Q: How does a binder cover exposed hydrophobic side chains while also satisfying the acidic and backbone groups among them? That is the problem posed by this site on the hydrogenase assembly chaperone HypC/HupF from Desulfurellales.

The target sequence is: MCLGIAMKVVEIYDGGLNGVVEAGGVKRHCFFHMIDDLKVGDYVIVHAGCAIEKIEEEEAQENLKLIEQCLLGEEAGGQDKT

The starting minibinder is: SFYARAMPKLLRMNGRYISNFAEKVLREKGKDPIKERMVGIILEDFMGVLRERQQEPSPELRRVAREVHERMERYYRALLN

This is the structural model for those sequences.
């Protein structure tokens, strides 16, 4: 199960169908078939390896902030340590 | 905790993204089986996230999920005829 994560488009290939997205220094392959007119530097919501929506940078930063806050809470509650 | 405050807002944002995506696919004139299949997969995955966290989908998310399901059923039926 996964949540949609805001990531920045850093590379586009295969005629716009595939590319690379990045968040927090981590790069991932991403399927762009769902979005028209995508450009390097755009921000997208990535769900299940697919970009499903193009968003403005401000909203991308809010999404990333919430993801980070959830990861901090999940790490504290989900860590297998004392 | 950060998790308790952040997760509900994140779930609401994600529900909106997925509803927007599904609405776009439902309104497209041209059939794109890749988009239609992906919206179904993404909807089912997100509905699973909501169930796991004991959250109810919004009325809007329920509506688009029903419409996607009904469209896929009609499409599947047409293929068999």
């Amino acid at each position: 199960m996964c949540l949609g994560i805001a990531m920045k488009v850093v590379e586009i290939y295969d005629g716009g169908l595939n590319g690379v997205v990045e968040a927090g220094g981590v790069k991932r392959h991403c399927f762009f078939h769902m979005i028209d007119d995508l450009k390097v530097g755009d921000y997208v919501i990535v769900h299940a390896g697919c970009a499903i929506e193009k968003i403005e940078e401000e909203e991308a930063q809010e999404n990333l902030k919430l993801i980070e806050q959830c990861l901090l809470g999940e790490e504290a509650g989900g860590q297998d340590k004392t | 905790s950060f998790y308790a405050r952040a997760m509900p807002k994140l779930l609401r944002m994600n529900g909106r993204y997925i509803s927007n995506f599904a609405e776009k696919v439902l309104r497209e004139k041209g059939k794109d089986p890749i988009k239609e299949r992906m919206v179904g997969i993404i909807l089912e995955d997100f509905m699973g996230v909501l169930r796991e966290r004991q959250q109810e989908p919004s009325p809007e998310l329920r509506r688009v999920a029903r419409e996607v399901h009904e469209r896929m059923e009609r499409y599947y039926r047409a293929l068999l005829n």

A: It uses two helices. The first runs along target L3, L66 and C70 toward E59, and the second lies across target H33, M34 and H47. All structures and binding outcomes here are computed predictions, with no assay behind them. Each round is compared with the parent sequence, the best design up to that point.

Q: What does F2M+V39L do to the binder?

A: The pair comes out ahead in the prediction and becomes the parent sequence. In helix 1, methionine rests against target Q69 as phenylalanine does, while position 39 in helix 2 has no lasting target contact either way. Binder M13 also gains contact with target E59. Neither mutation can be credited alone.

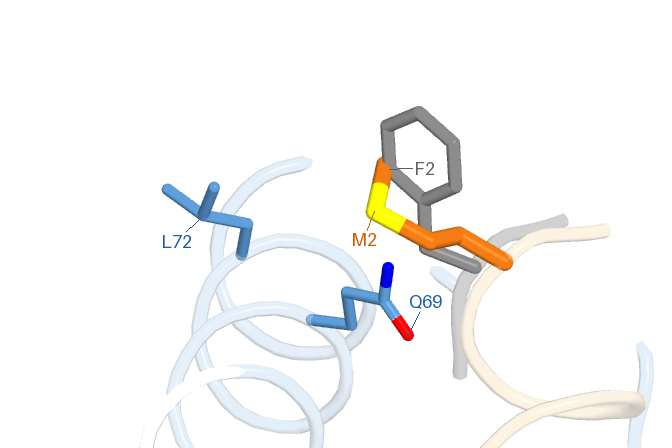
F2M beside target Q69 and L72, with the old side chain gray, the new one orange and target residues blue. In every panel, a dashed line is a polar contact in that particular model; the discussion ignores those that don't recur across predictions.

Q: How does A6E fare in helix 1?

A: The modelled interface deteriorates, so alanine stays. Alanine only grazes target L66, Q69 and C70. Glutamate leans on L66, but binder M2 loses target Q69 and binder Y3 loses target C70. A larger, charged group may fit poorly beside this hydrophobic stretch.

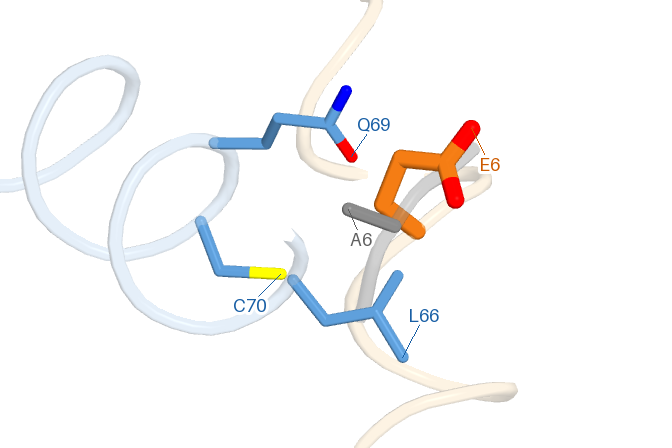
A6E with target L66, Q69 and C70.

Q: And N14D, in the same helix?

A: It comes out far behind in the prediction and is dropped. Asparagine touches target L3 and hydrogen-bonds to the backbone of target G4. The variant cannot be placed reliably, so its contacts are unknown. Aspartate plausibly removes a hydrogen-bond donor and puts a charge where water has little access.

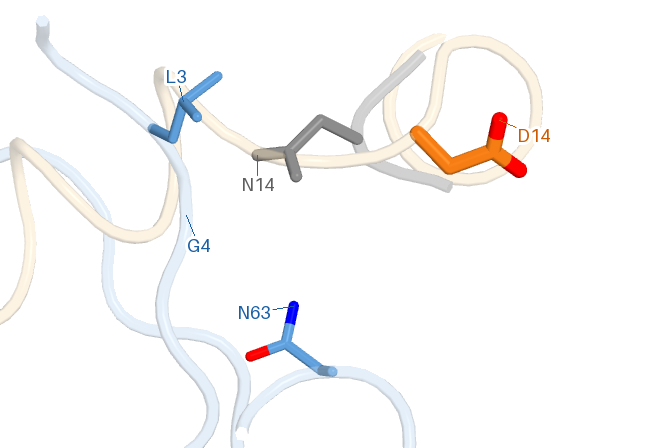
N14D overlaid on the parent sequence's pose, with target L3, G4 and N63.

Q: What about removing a hydroxyl with Y3F?

A: The prediction is about level, and tyrosine is kept. Both rings lie against target C70 and E74 from the start of helix 1, with phenylalanine adding G73. The hydroxyl appears to contribute little.

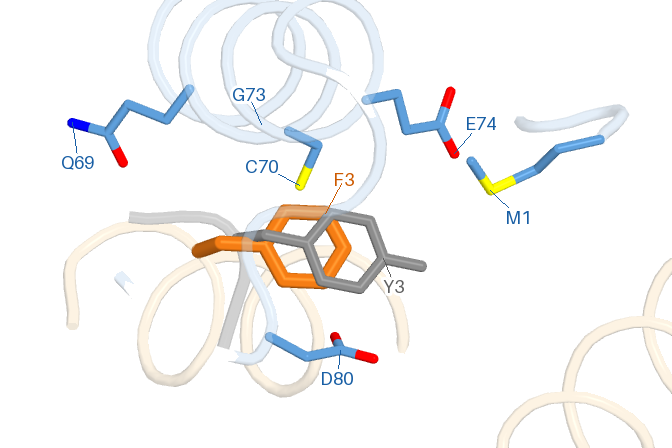
Y3F near target C70, G73 and E74.

Q: What happens with P8I?

A: The modelled interface improves greatly, and P8I joins the parent sequence. Neither residue makes a steady target contact, and binder M13 loses target E62, so contacts do not explain the gain. Proline lacks the backbone NH that a helix uses for hydrogen bonding, so replacing it may stabilize helix 1.

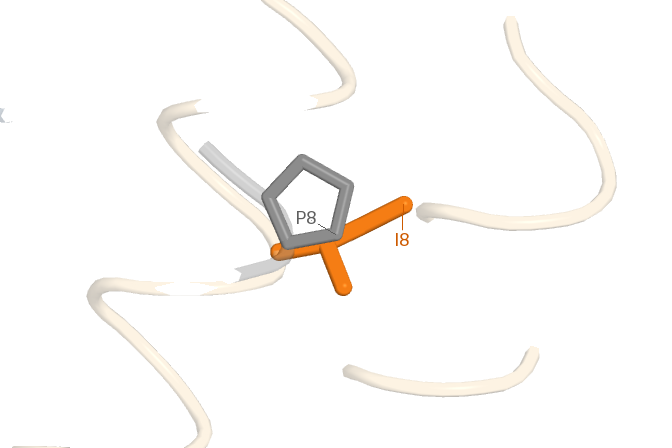
P8I, with no target residue near enough to draw.

Q: Does E56D, in a binder loop, matter?

A: The modelled interface is essentially unchanged, and glutamate remains. It only brushes target K81, and the shorter aspartate has no regular partner, which suggests a peripheral position.

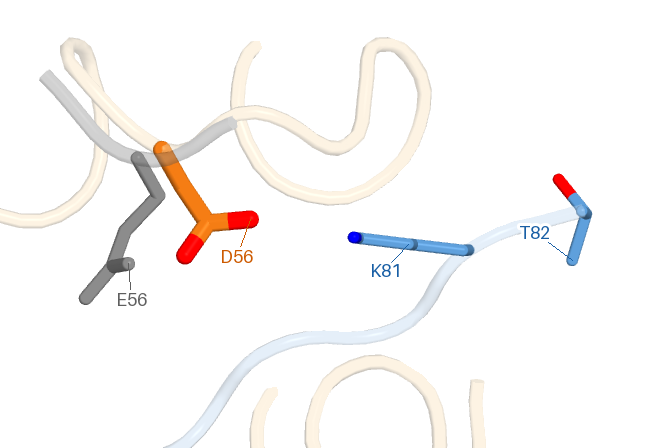
E56D near target K81 and T82.

Q: What if the binder takes M2V?

A: That falls far behind in the prediction and is set aside. In this parent sequence, methionine reaches target L72, whereas valine holds no target contact. Its short, beta-branched side chain may suit this helix end poorly. A new contact between binder N20 and target E53 does not compensate.

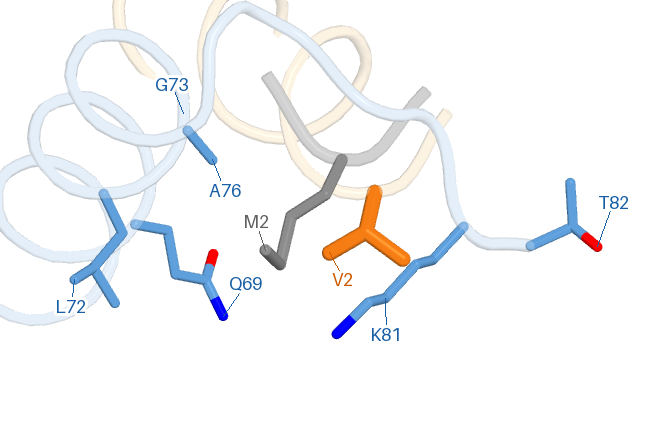
M2V with target Q69, L72 and G73.

Q: How about a larger ring, Y3W?

A: It comes out roughly even, so tyrosine stays. Here tyrosine meets target C70, G73 and D80, while tryptophan meets C70 and K81. All three aromatic residues keep target C70, which may be why they are interchangeable.

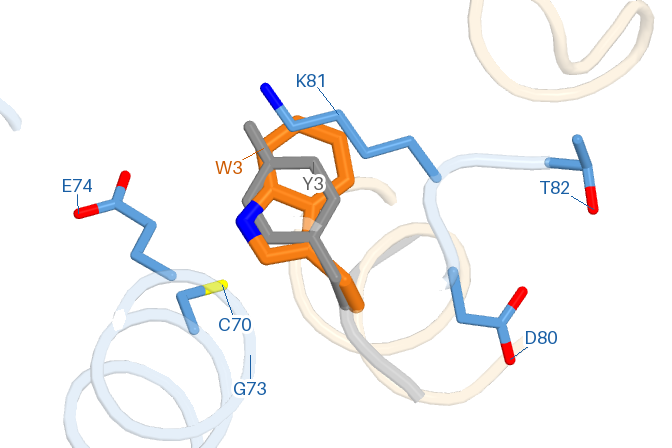
Y3W among target C70, G73, D80 and K81.

Q: What does F21L do, late in helix 1?

A: The modelled interface improves, and L21 is carried forward. Leucine covers target M34 and I52 just as phenylalanine does. Nearby, binder M38 gains target H33 and binder I42 gains target I52, although hydrogen bonds to target E53 and H33 disappear. The smaller side chain may let helix 2 settle better against this patch.

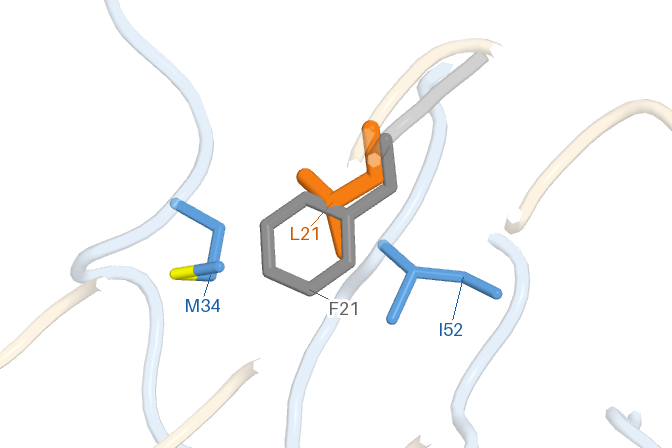
F21L against target M34 and I52.

Q: And M2L?

A: The prediction hardly moves, and methionine is retained. Leucine keeps target Q69 but gives up L72, so that second contact seems dispensable.

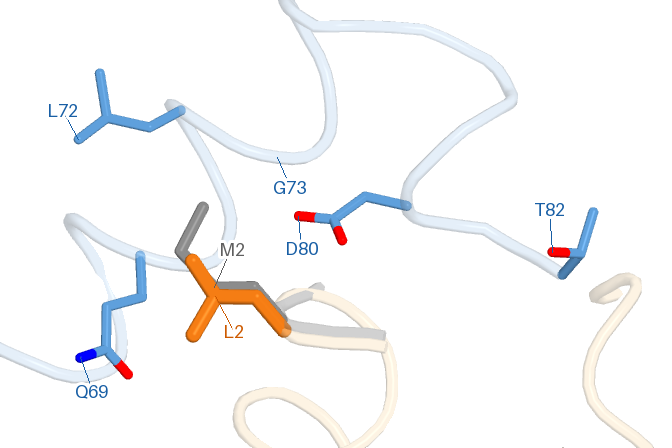
M2L beside target Q69 and L72.

Q: How do two aromatic mutations, M2W+K24Y, fare?

A: Together they come out far behind in the prediction, and neither is kept. Tryptophan retains target Q69 without L72. Farther along helix 1, tyrosine trades lysine's glancing contact with target M34 for a hydrogen bond to target D36. Binder S1 loses target D80, and binder M38 loses target F31. Added bulk may shift the binder, but either mutation could be responsible.

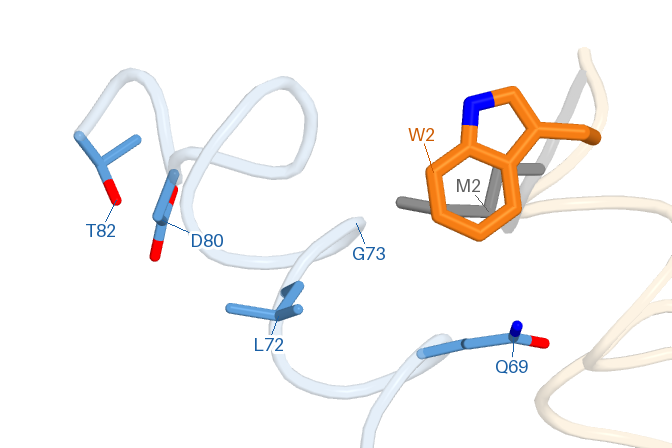
M2W near target Q69, L72 and D80.

Q: What about M2N+K35M?

A: The result is about a tie, leaving the parent sequence as it is. Asparagine gives up target Q69 and L72 and only skims D80. In helix 2, methionine keeps lysine's contact with target M34 and adds H33, while binder D32 regains its hydrogen bond to target H33. A loss and a gain may cancel, or both mutations may be neutral.

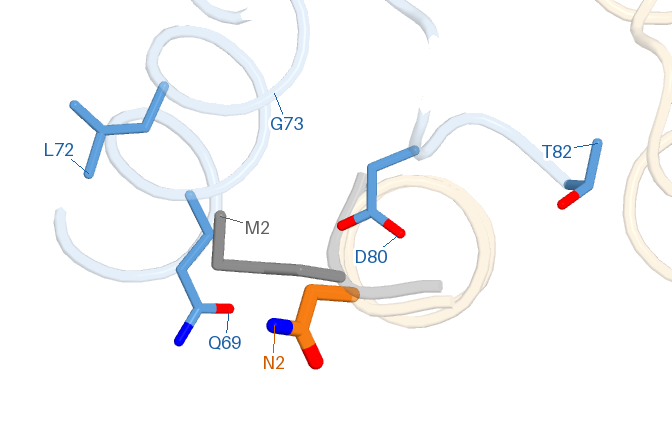
M2N with target Q69, L72 and D80.

Q: What follows from L10V, in the middle of helix 1?

A: The modelled interface deteriorates sharply, so leucine stays. Valine still touches target L3, L66 and I67, and even adds C70. However, binder M2 loses target Q69, and binder D45 no longer lies against target H47. Perhaps the shorter side chain reaches this hydrophobic cluster only by displacing the binder. Valine is also a poorer helix former.

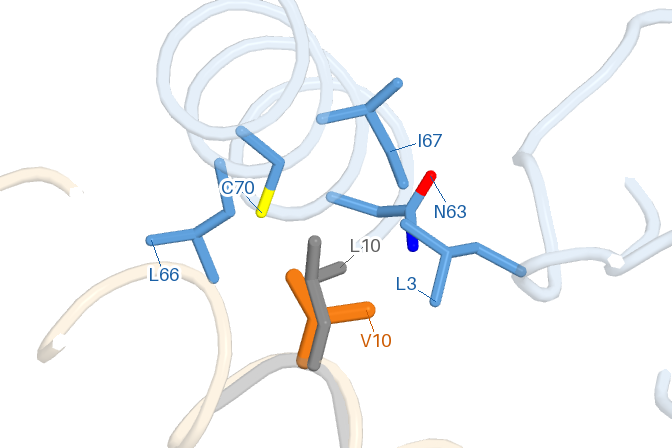
L10V among target L3, L66, I67 and C70.

Q: And M7V+F46L?

A: This pair lands far behind in the prediction and is discarded. In helix 1, methionine spans target L3 and C70, but valine reaches only C70. In helix 2, leucine loses phenylalanine's contact with target H47. Binder L11 and N14 pick up target L3 without rescuing the design. Either loss of reach could account for the result.

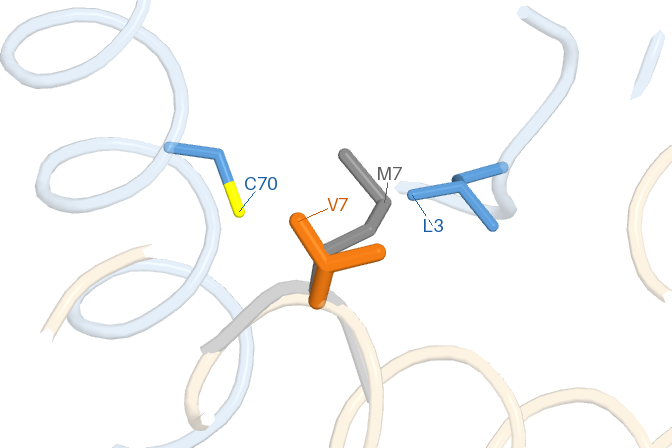
M7V with target L3 and C70.

Q: What does G48S do in helix 2?

A: The modelled interface deteriorates greatly, and glycine remains. Glycine sits just within reach of target M1, while serine finds no stable partner. Binder S1 and M2 also lose target D80 and Q69, respectively. There may be little room for a side chain, though the local contacts hardly explain so large an effect.

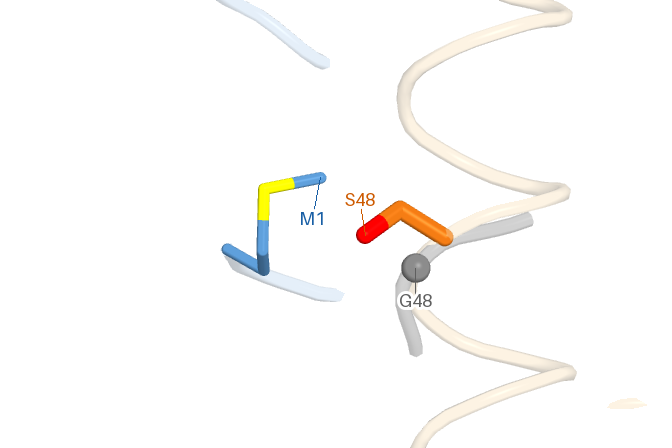
G48S beside target M1.

Q: How does Y17K+M38T compare?

A: It comes out far behind in the prediction and is not adopted. In helix 1, tyrosine lies across target I45, I52, E53, I55 and E59, and hydrogen-bonds to E59. Lysine forms salt bridges with both glutamates but loses I52 and I55. In helix 2, threonine hydrogen-bonds to target H33 but loses methionine's contact with target F31. The new polar pairings apparently cannot replace the hydrophobic coverage, though each mutation's share is unknown.

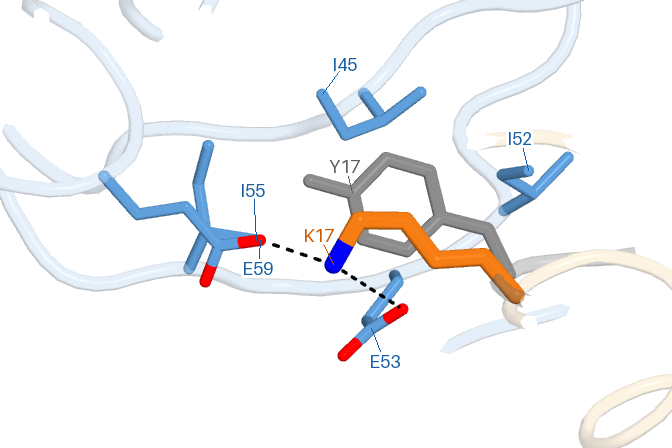
Y17K among target I45, I52, E53, I55 and E59.

Q: What about N20K+M38V?

A: The modelled interface again deteriorates markedly, and the parent sequence stands. In helix 1, lysine turns asparagine's faint contact with target E53 into a salt bridge. Valine keeps target F31 and M34 but loses H33 and C50. Both pairs that shorten binder M38 do badly, which suggests that its length matters, although neither isolates it.

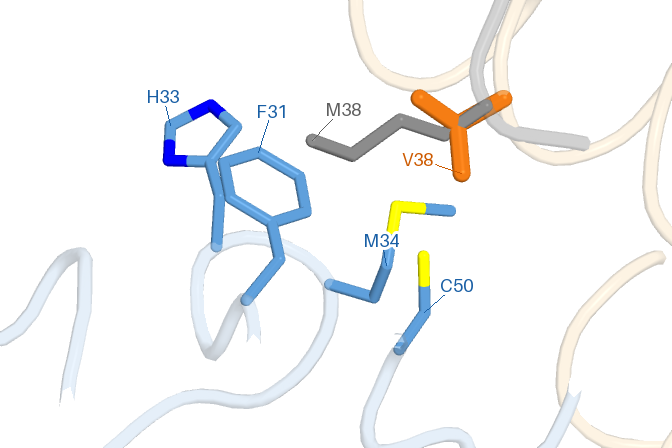
M38V with target F31, H33, M34 and C50.

Q: And R5L, early in helix 1?

A: It comes out far behind in the prediction, so arginine stays. Neither side chain holds a target contact, yet binder S1 loses target D80 and binder M2 loses target Q69. An indirect effect on the start of the helix is possible, but the contacts leave the cause open.

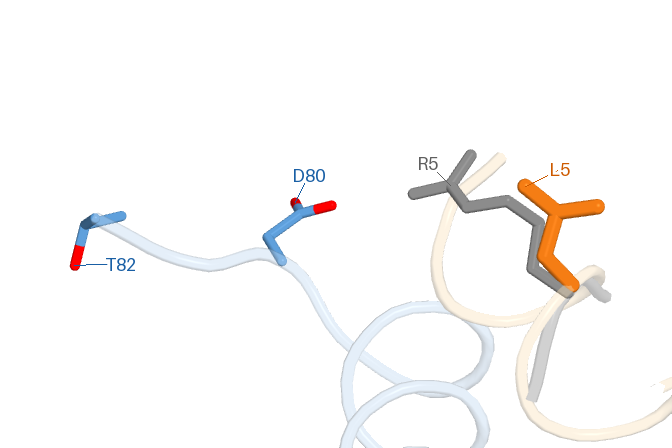
R5L near target D80 and T82.

Q: Which design ranks highest overall?

A: The one carrying F2M+P8I+F21L+V39L, which comes out far ahead of the start and has a confidently predicted interface.

Its sequence is: SMYARAMIKLLRMNGRYISNLAEKVLREKGKDPIKERMLGIILEDFMGVLRERQQEPSPELRRVAREVHERMERYYRALLN

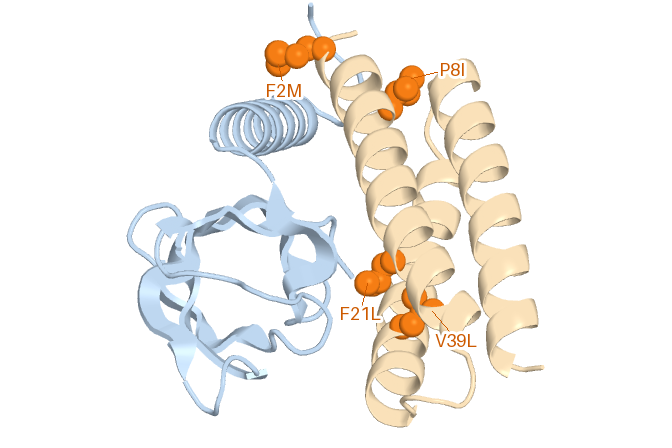
The whole complex, with the target pale blue, the binder pale orange and side chains that differ from the start as orange spheres.

Q: So what does this target want from a binder?

A: The predictions favor hydrophobic side chains with enough reach, around a few well-placed polar groups. Single mutations support binder L10 against target L3, L66 and I67, and the neutral amide of binder N14 at the backbone of target G4. Paired mutations point, less certainly, to long or aromatic residues at binder M7, Y17, M38 and F46. Binder R16 pairs with target E59 and binder D45 with target H47, though neither is varied.

Elsewhere on the binder, they favor leucine over phenylalanine at 21 and isoleucine over proline at 8. Position 3 accepts tyrosine, phenylalanine or tryptophan, and position 2 takes methionine or leucine about equally. They disfavor valine at 2 or 10, glutamate at 6, aspartate at 14, serine at 48 and leucine at 5, along with designs that gain salt bridges while giving up hydrophobic coverage.